The target is a DUF7507 domain-containing protein.

Target sequence: MADSETITVVKDASIEIVKSATPSTYNAAGDAITYTFDVSNTGNVTLTDVTVSDPLSGLSAITPGPVTLAPGENQVFTATYTITQSDMDAGQVDNTATATGNDPDDVEVSDTDSETITVVKDASIEIVKSATPSTYNAAGDVITCTPSM

Starting minibinder: SRYRRELEELLREAEAFFRERERGMSPSFRALIERIIAFMRKALATAEGNNPARLIQKVRKYVRIVERVQ

Folding the sequences together gives this model.
Amino acid sequence: MADSETITVVKDASIEIVKSATPSTYNAAGDAITYTFDVSNTGNVTLTDVTVSDPLSGLSAITPGPVTLAPGENQVFTATYTITQSDMDAGQVDNTATATGNDPDDVEVSDTDSETITVVKDASIEIVKSATPSTYNAAGDVITCTPSM
Amino acid sequence: SRYRRELEELLREAEAFFRERERGMSPSFRALIERIIAFMRKALATAEGNNPARLIQKVRKYVRIVERVQ
């Protein structure tokens, strides 16, 4: 009798993160930046306790909290950040986020992604805004514009 | 622009991969790939307005995700 377990599913626990910022530029302390973290389960097993960490000082809490991702499922996490004078002086903000999750054997998998946003000296009138027809980009998707506060 | 052409090539690559492999994909991976392709189409629509080099970087990461799905 052949071993009844010869049909073995090869476990592939895999997680991927894509980090984005909206807007990707800033021109004053107090400017608001929205970071998004698109986390996908690219493996063939369920991932539990999927979270994102990002060590950027002053970043808001990243929401949602821990989630479960089935194979092929994604979750977009978000956080906000307010530009400081130090960021103006530095000219850019670089930061790297880490997505983690656990496979069914409680083994952790992870991935990282980085994003850079940059200062613009004359940013109050962006070419896109002045050259673009009044087409609303698909609001509420990837592009989130934070009104001036 | 150079960025628009690169996005068009990346989109074509992802769509070709999907078309070639679609019959063998689980429903969940099909949905993941379709979502990524939709993101890439949206990126192409906005490529000429904002920091397109950054957008290309994110699109390239998505293409690598598509290619990992066997």

All structures and binding outcomes here come from a model's predictions, and none has been measured in the laboratory.

## Step 1: S28L

Binder Ser28, in helix 2, hydrogen-bonds to the backbone of target Pro71. What happens when S28L puts a hydrophobic side chain there?

Prediction: The design ranks about the same, and the mutation is dropped. Leu28 rests against target Glu73, binder Arg68 gains contact with target Thr42, and binder Leu32 leaves target Gly72. Gains and losses may cancel.

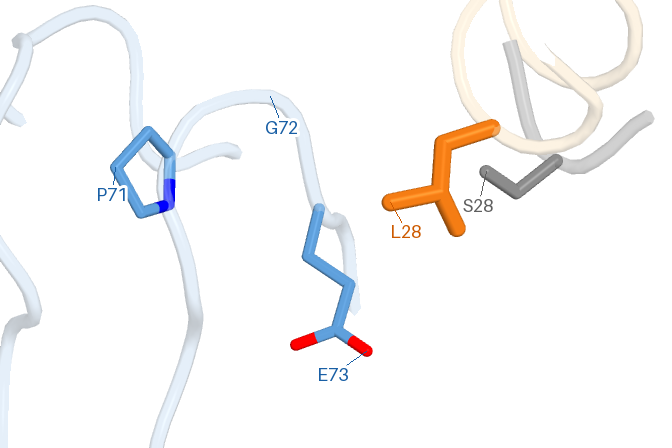
S28L near target Pro71, Gly72 and Glu73, with the old side chain gray, the new one orange and target residues blue. Throughout, dashed lines are the polar contacts of just the one model drawn; the description keeps to bonds found in a majority of the models.

## Step 2: M25L+L32N+K58M

In helix 3, binder Lys58 touches target Val18, forms salt bridges with Asp113 and Glu115, and hydrogen-bonds to the Lys19 and Ser114 backbones. Binder Leu32 touches target Gly72, while loop residue Met25 has no lasting contact. How does M25L+L32N+K58M fare?

Prediction: It ranks better and becomes the best design so far. Met58 retains only Val18, but in a shifted pose binder Arg54 picks up target Lys19 and Asp113, and Asn32 hydrogen-bonds to target Asp38. These bonds may compensate for the lysine, though no single mutation can be credited.

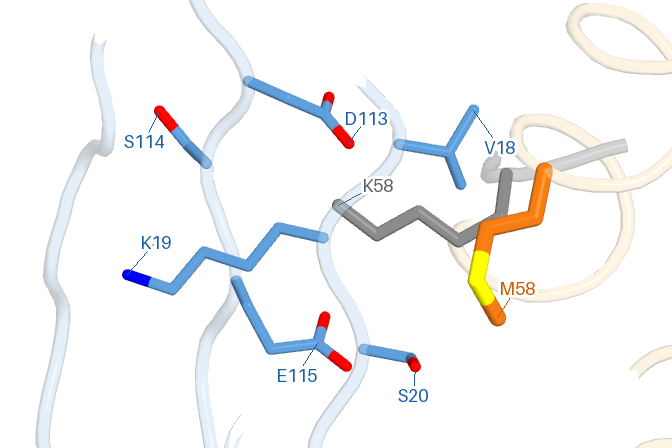
K58M beside target Val18, Asp113 and Glu115.

## Step 3: S28L+F29L+R54I

Binder Arg54 now pairs with target Asp113 and Glu115 and bonds to the Lys19 backbone. Binder Phe29 lies against target Asn74, which Ser28 grazes. What does S28L+F29L+R54I do?

Prediction: The design ranks far worse, with no reliable placement, and is discarded. With position 58 already uncharged, losing the arginine plausibly leaves the acidic patch without a partner, although the other mutations may contribute.

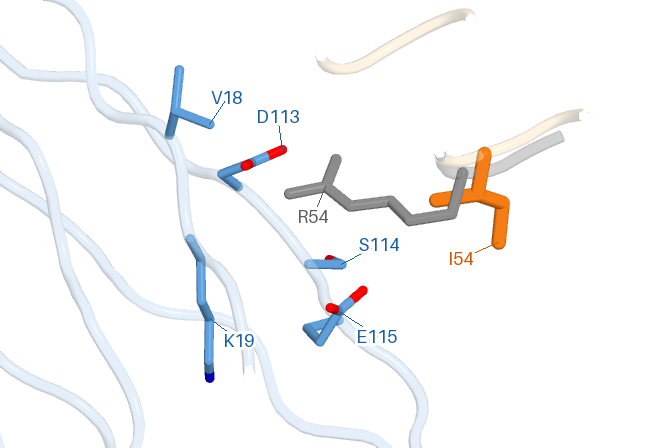
R54I laid onto the earlier pose, near target Lys19, Asp113 and Glu115.

## Step 4: V69N

Val69, in the binder's closing loop, sits against target Thr42 and Gly72. How does the polar replacement V69N compare?

Prediction: Predicted binding is far weaker, so valine stays. The model finds no dependable pose, which suggests that this small nonpolar contact helps seat the binder's end.

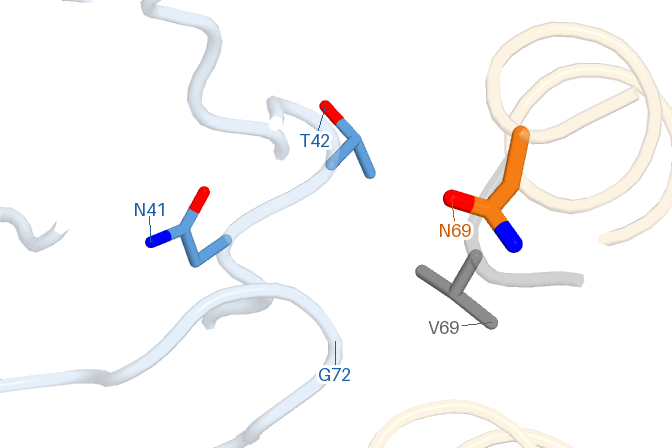
V69N with target Asn41, Thr42 and Gly72.

## Step 5: K61L

Binder Lys61, in helix 3, lies along target Glu16 and Val18, bonds to the Ile17 backbone and forms a salt bridge with Asp111. What follows from K61L?

Prediction: The variant ranks far lower and is dropped, its position on the target uncertain. Leucine offers hydrocarbon surface but no charged amino group, so the polar contacts probably matter greatly.

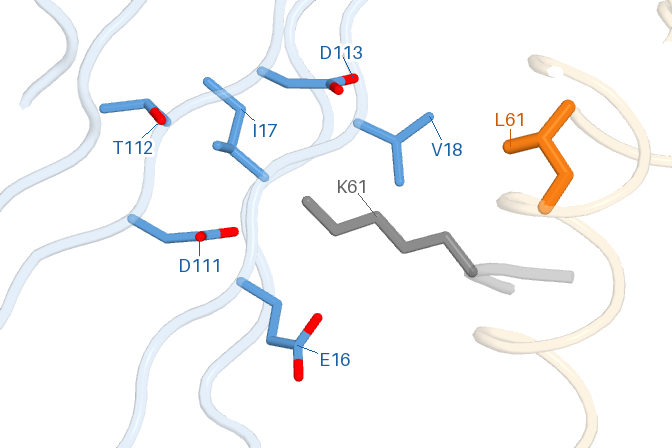
K61L laid onto the earlier pose, near target Ile17, Val18 and Asp111.

## Step 6: Y62K

Binder Tyr62 covers target Val18 and Asp38 and hydrogen-bonds to the latter. What if Y62K offers that aspartate a positive charge?

Prediction: The modelled interaction gets weaker, and tyrosine stays. Lys62 keeps Val18 and forms a salt bridge with Asp38, but the pose moves and binder Asn32 loses its own bond to Asp38. The ring likely supplies a fit that charge cannot replace.

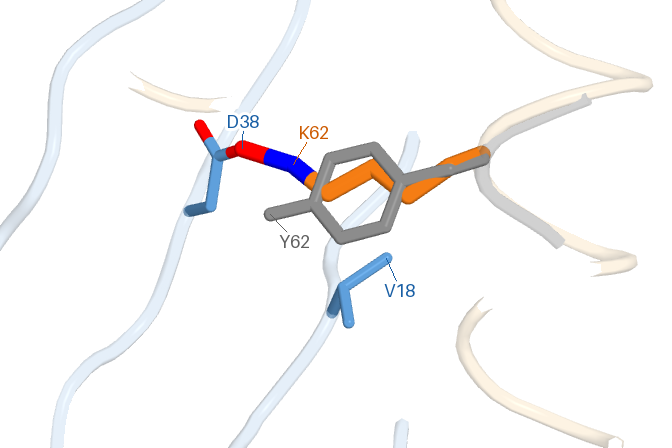
Y62K beside target Val18 and Asp38.

## Step 7: S28V+R54K+K61L

Binder Ser28 grazes target Asn74, while binder Arg54 and Lys61 between them engage target Asp111, Asp113 and Glu115. Where does S28V+R54K+K61L rank?

Prediction: It ranks far worse, lacks a trustworthy pose and is set aside. K61L alone did similar damage, so this says little about the other mutations.

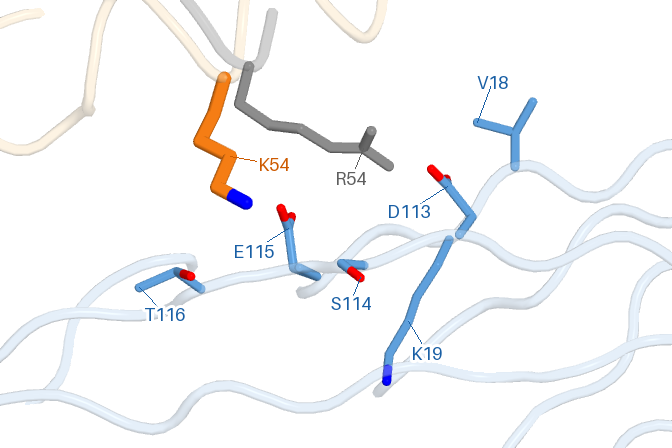
R54K laid onto the earlier pose, near target Lys19, Asp113 and Glu115.

## Step 8: N50E+R54Q+M58K

Binder loop residue Asn50 brushes target Ser24, Arg54 holds target Lys19, Asp113 and Glu115, and Met58 touches target Val18. What comes of N50E+R54Q+M58K?

Prediction: Predicted binding is stronger, and all three mutations carry forward. In the adjusted pose, Lys58 recovers its original salt bridges and backbone bonds. Gln54 hydrogen-bonds to target Glu115 and the Thr116 backbone, and Glu50 to target Ser24. Lysine may serve the acidic patch while glutamine extends bonding along the strand, but their effects are not separated.

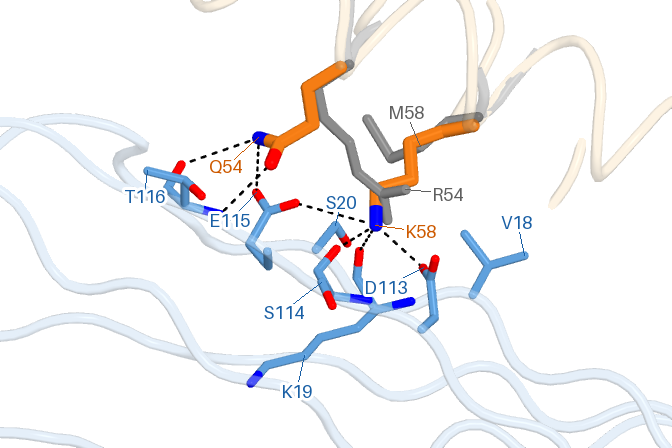
R54Q+M58K with target Val18, Asp113, Glu115 and Thr116.

## Step 9: F29Y+Q57K+K61G

Binder Phe29 touches target Asn74, and Gln57 just reaches target Asp113. Binder Lys61 engages target Val18, Asp111 and the Ile17 and Thr112 backbones. How does F29Y+Q57K+K61G perform?

Prediction: It ranks far lower, cannot be placed reliably and is dropped. A lysine one turn away apparently fails to replace Lys61. Glycine may also loosen the helix, and the tyrosine's effect is unknown.

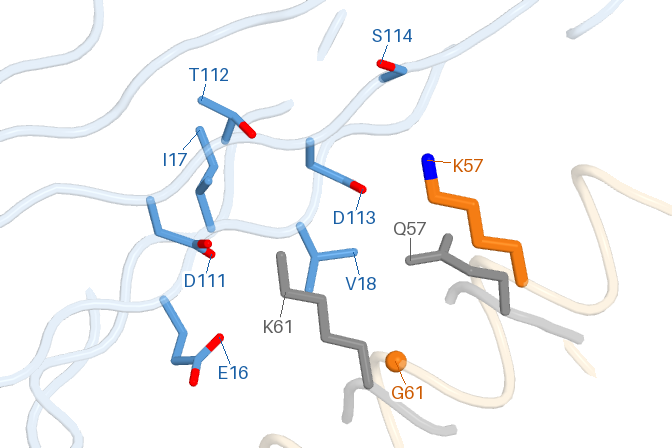
Q57K+K61G laid onto the earlier pose, near target Ile17, Asp111 and Asp113.

## Step 10: Q57H

Binder Gln57 has only marginal contact with target Asp113. What difference does Q57H make?

Prediction: The ranking is essentially unchanged, and glutamine remains. His57 hydrogen-bonds to Asp113 as the pose shifts, perhaps adding little because binder Lys58 already pairs with that acid.

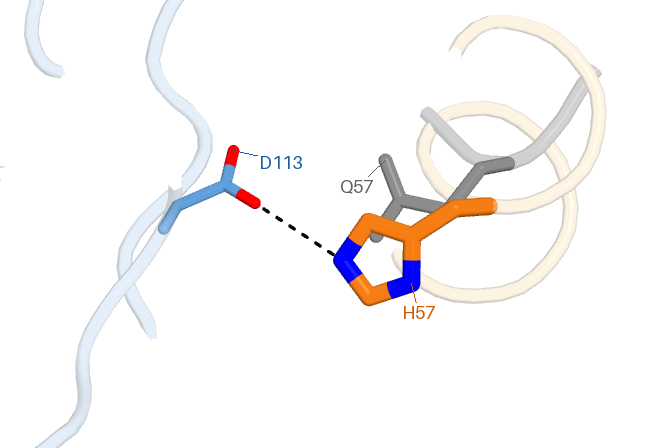
Q57H beside target Asp113.

## Step 11: N51Q

Binder loop residue Asn51 skims target Thr116. What happens when N51Q lengthens it by one carbon?

Prediction: The variant ranks about level with the best design so far and is not kept. The binder shifts, and Gln51 leans on Thr116 and bonds to its backbone. The cost of ordering a flexible side chain may offset that gain.

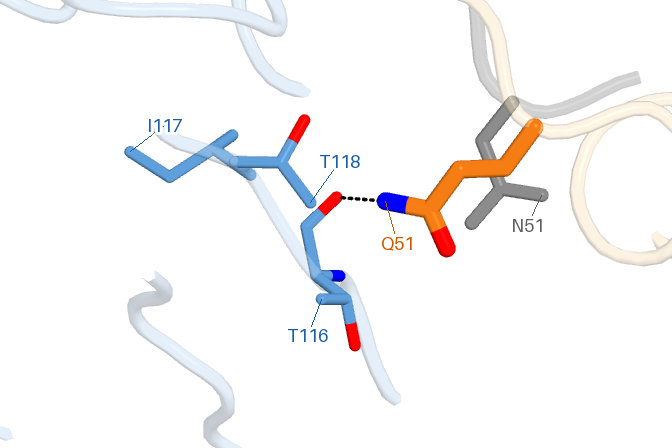
N51Q near target Thr116, Ile17's distant counterpart Ile117, and Thr118.

## Step 12: Q54A

Binder Gln54 lies against target Glu115, hydrogen-bonding to it and to the Thr116 backbone. What does trimming it with Q54A do?

Prediction: The design ranks worse, so Gln54 is retained. The pose moves and Ala54 makes no lasting contact, suggesting that glutamine's reach and polar tip are useful.

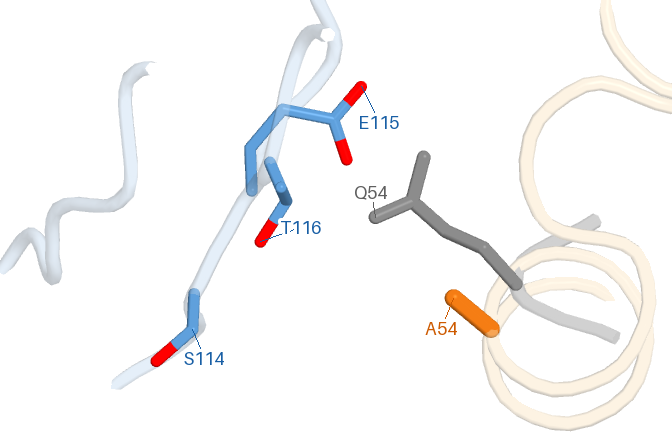
Q54A with target Ser114, Glu115 and Thr116.

## Step 13: R64N

Binder Arg64, in helix 3, has no consistent partner on the target. How does R64N affect the design?

Prediction: It ranks higher and becomes the best design so far. Asn64 only grazes target Glu16, while a shift brings binder Phe29 against target Asp38. These contacts do not clearly explain the gain.

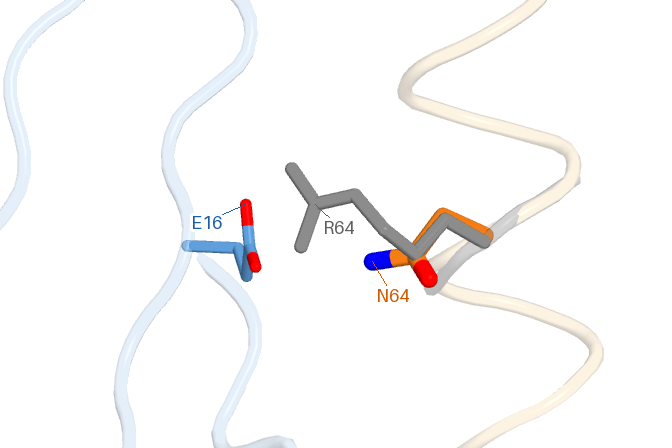
R64N beside target Glu16.

## Step 14: R68L

Binder Arg68 forms a salt bridge with target Asp12, hydrogen-bonds to Ser14 and the Thr42 backbone, and rests on Thr42. What is the effect of R68L?

Prediction: The modelled interaction gets much weaker, and arginine stays. Leu68 retains only the packing against Thr42. The binder also moves, its Ser26 and Phe29 losing target Asn74. Arginine's polar network probably anchors this end of helix 3.

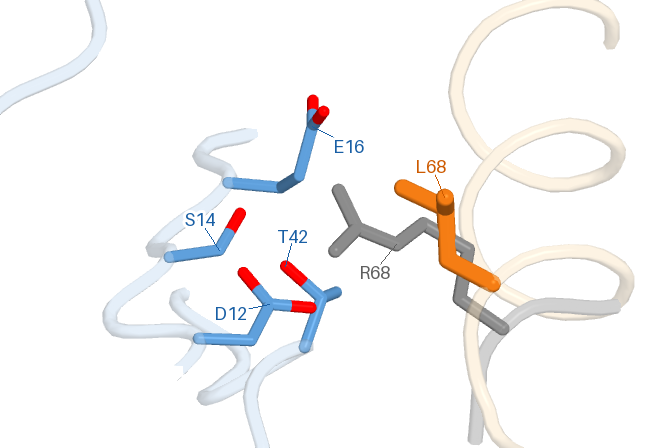
R68L with target Asp12, Ser14 and Thr42.

## Step 15: K61Y+I65N+R68N

Binder Ile65 nestles against target Glu16 and Thr42, between binder Lys61 and Arg68, which pair with target Asp111 and Asp12 respectively. How does K61Y+I65N+R68N fare?

Prediction: It ranks far worse and is discarded, with no dependable pose. Losing either charged residue could account for this, so the role of Ile65 remains unresolved.

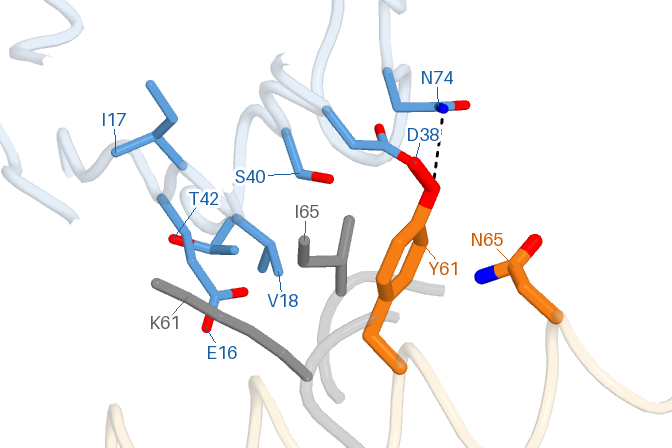
K61Y+I65N near target Glu16, Val18 and Thr42.

## Step 16: N32Y+E48A+R68M

Binder Asn32 bonds to target Asp38, loop residue Glu48 has no stable contact, and Arg68 holds target Asp12, Ser14 and Thr42. What does N32Y+E48A+R68M bring?

Prediction: Predicted binding is much weaker, the placement is uncertain, and the mutations are dropped. Methionine, like leucine, cannot reproduce arginine's salt bridge. That may be enough, though a bulky Tyr32 could add crowding.

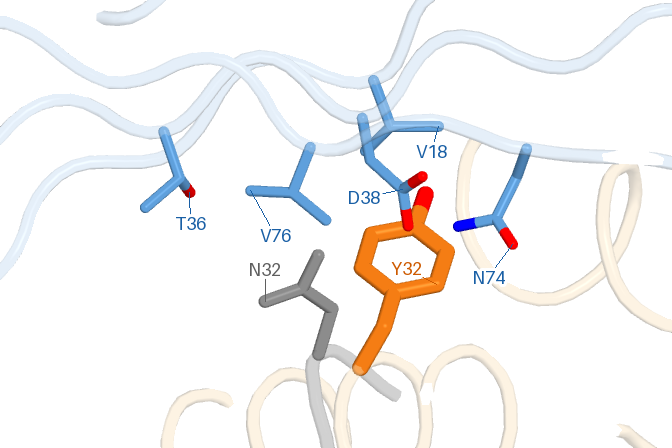
N32Y laid onto the earlier pose, near target Asp38 and Asn74.

## Step 17: R35Y+E50N+K61L

Binder Arg35 lightly contacts target Thr22 and Thr36, and Glu50 brushes target Ser24. Binder Lys61 still bonds to target Ile17, Asp111 and Thr112. Where does R35Y+E50N+K61L land?

Prediction: The variant ranks far lower and is not kept. There is no reliable pose to inspect, but K61L is the likeliest cause, given its effect alone.

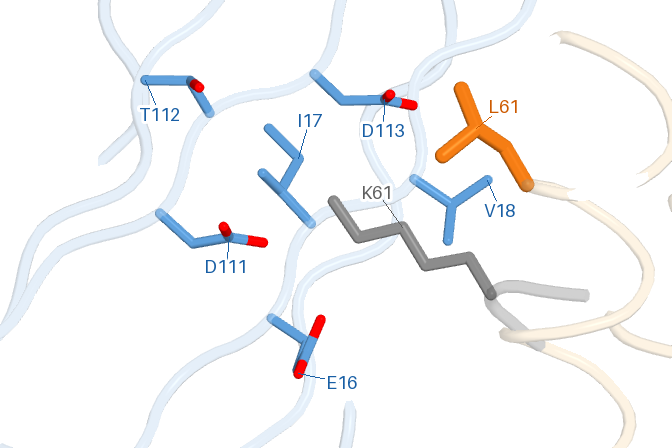
K61L laid onto the earlier pose, beside target Ile17, Asp111 and Thr112.

## Step 18: K58F

Binder Lys58 crosses target Val18 to reach Asp113, Glu115 and the Lys19 and Ser114 backbones. What if K58F puts a ring there?

Prediction: The design ranks far worse, with no settled pose, and lysine stays. Methionine was tolerated when binder Arg54 covered the acids. With Gln54 that backup charge is gone, and the rigid ring may also fit poorly.

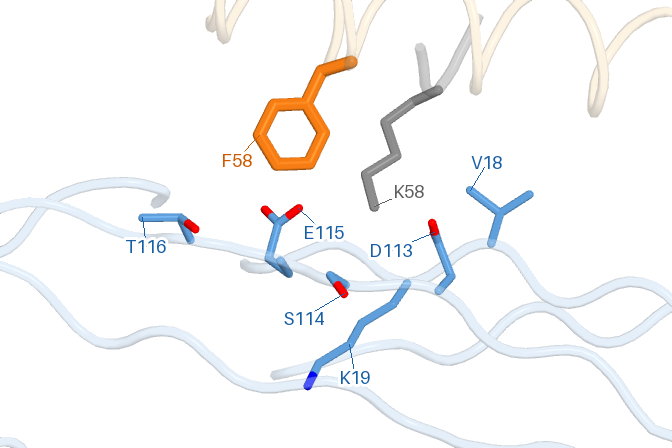
K58F laid onto the earlier pose, near target Val18, Asp113 and Glu115.

## Step 19: F29A

Binder Phe29, in helix 2, presses against target Asp38 and Asn74. What happens when F29A removes the ring?

Prediction: The modelled interaction gets far stronger, and the mutation is kept. Ala29 scarcely reaches target Gly72, but the binder resettles. Its Ser28 meets target Glu73, and its Asn32 exchanges target Asp38 for hydrogen bonds to Ser40 and the Gly72 backbone. Although binder Ser26 loses its bond to target Asn74, removing bulk probably lets helix 2 fit this polar surface better.

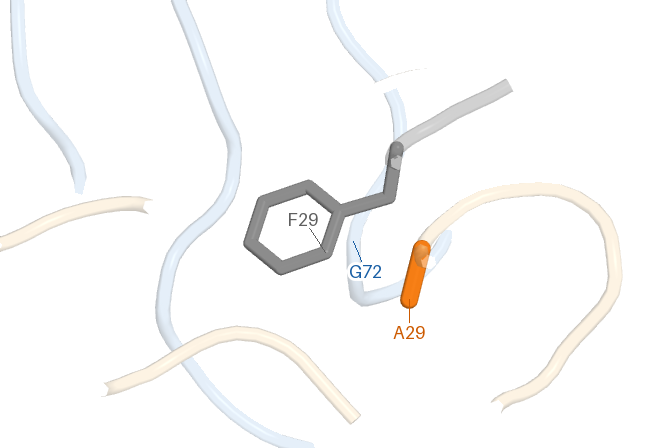
F29A beside target Gly72.

## What the predictions favor

The best design overall carries M25L+F29A+L32N+N50E+R54Q+R64N and ranks far better than the start.

Final sequence: SRYRRELEELLREAEAFFRERERGLSPSARANIERIIAFMRKALATAEGENPAQLIQKVRKYVNIVERVQ

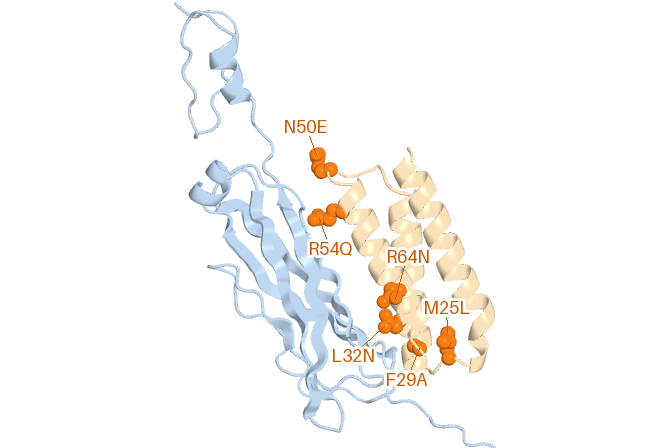
The final complex, with the target pale blue, the binder pale orange and side chains that differ from the start as orange spheres.

The predictions favor long, positively charged side chains along binder helix 3. Lys58 pairs with target Asp113 and Glu115, and Lys61 with target Glu16 and Asp111, while both cover target Val18 and bond to strand backbones. Binder Arg68 secures target Asp12, Ser14 and Thr42.

Around these, the model prefers glutamine at binder position 54 for target Glu115 and Thr116, tyrosine at 62 for target Val18 and Asp38, and valine at 69 for target Thr42 and Gly72. Binder Ile65 adds packing but is never tested alone. In helix 2, a small residue is favored at 29, with Asn32 supplying hydrogen bonds nearby.

The predictions argue against hydrophobic replacements for binder Lys61 and Arg68, phenylalanine at 58 or 29, alanine at 54, lysine at 62 and asparagine at 69. Extra hydrogen bonds from positions 51 and 57 bring no clear predicted benefit.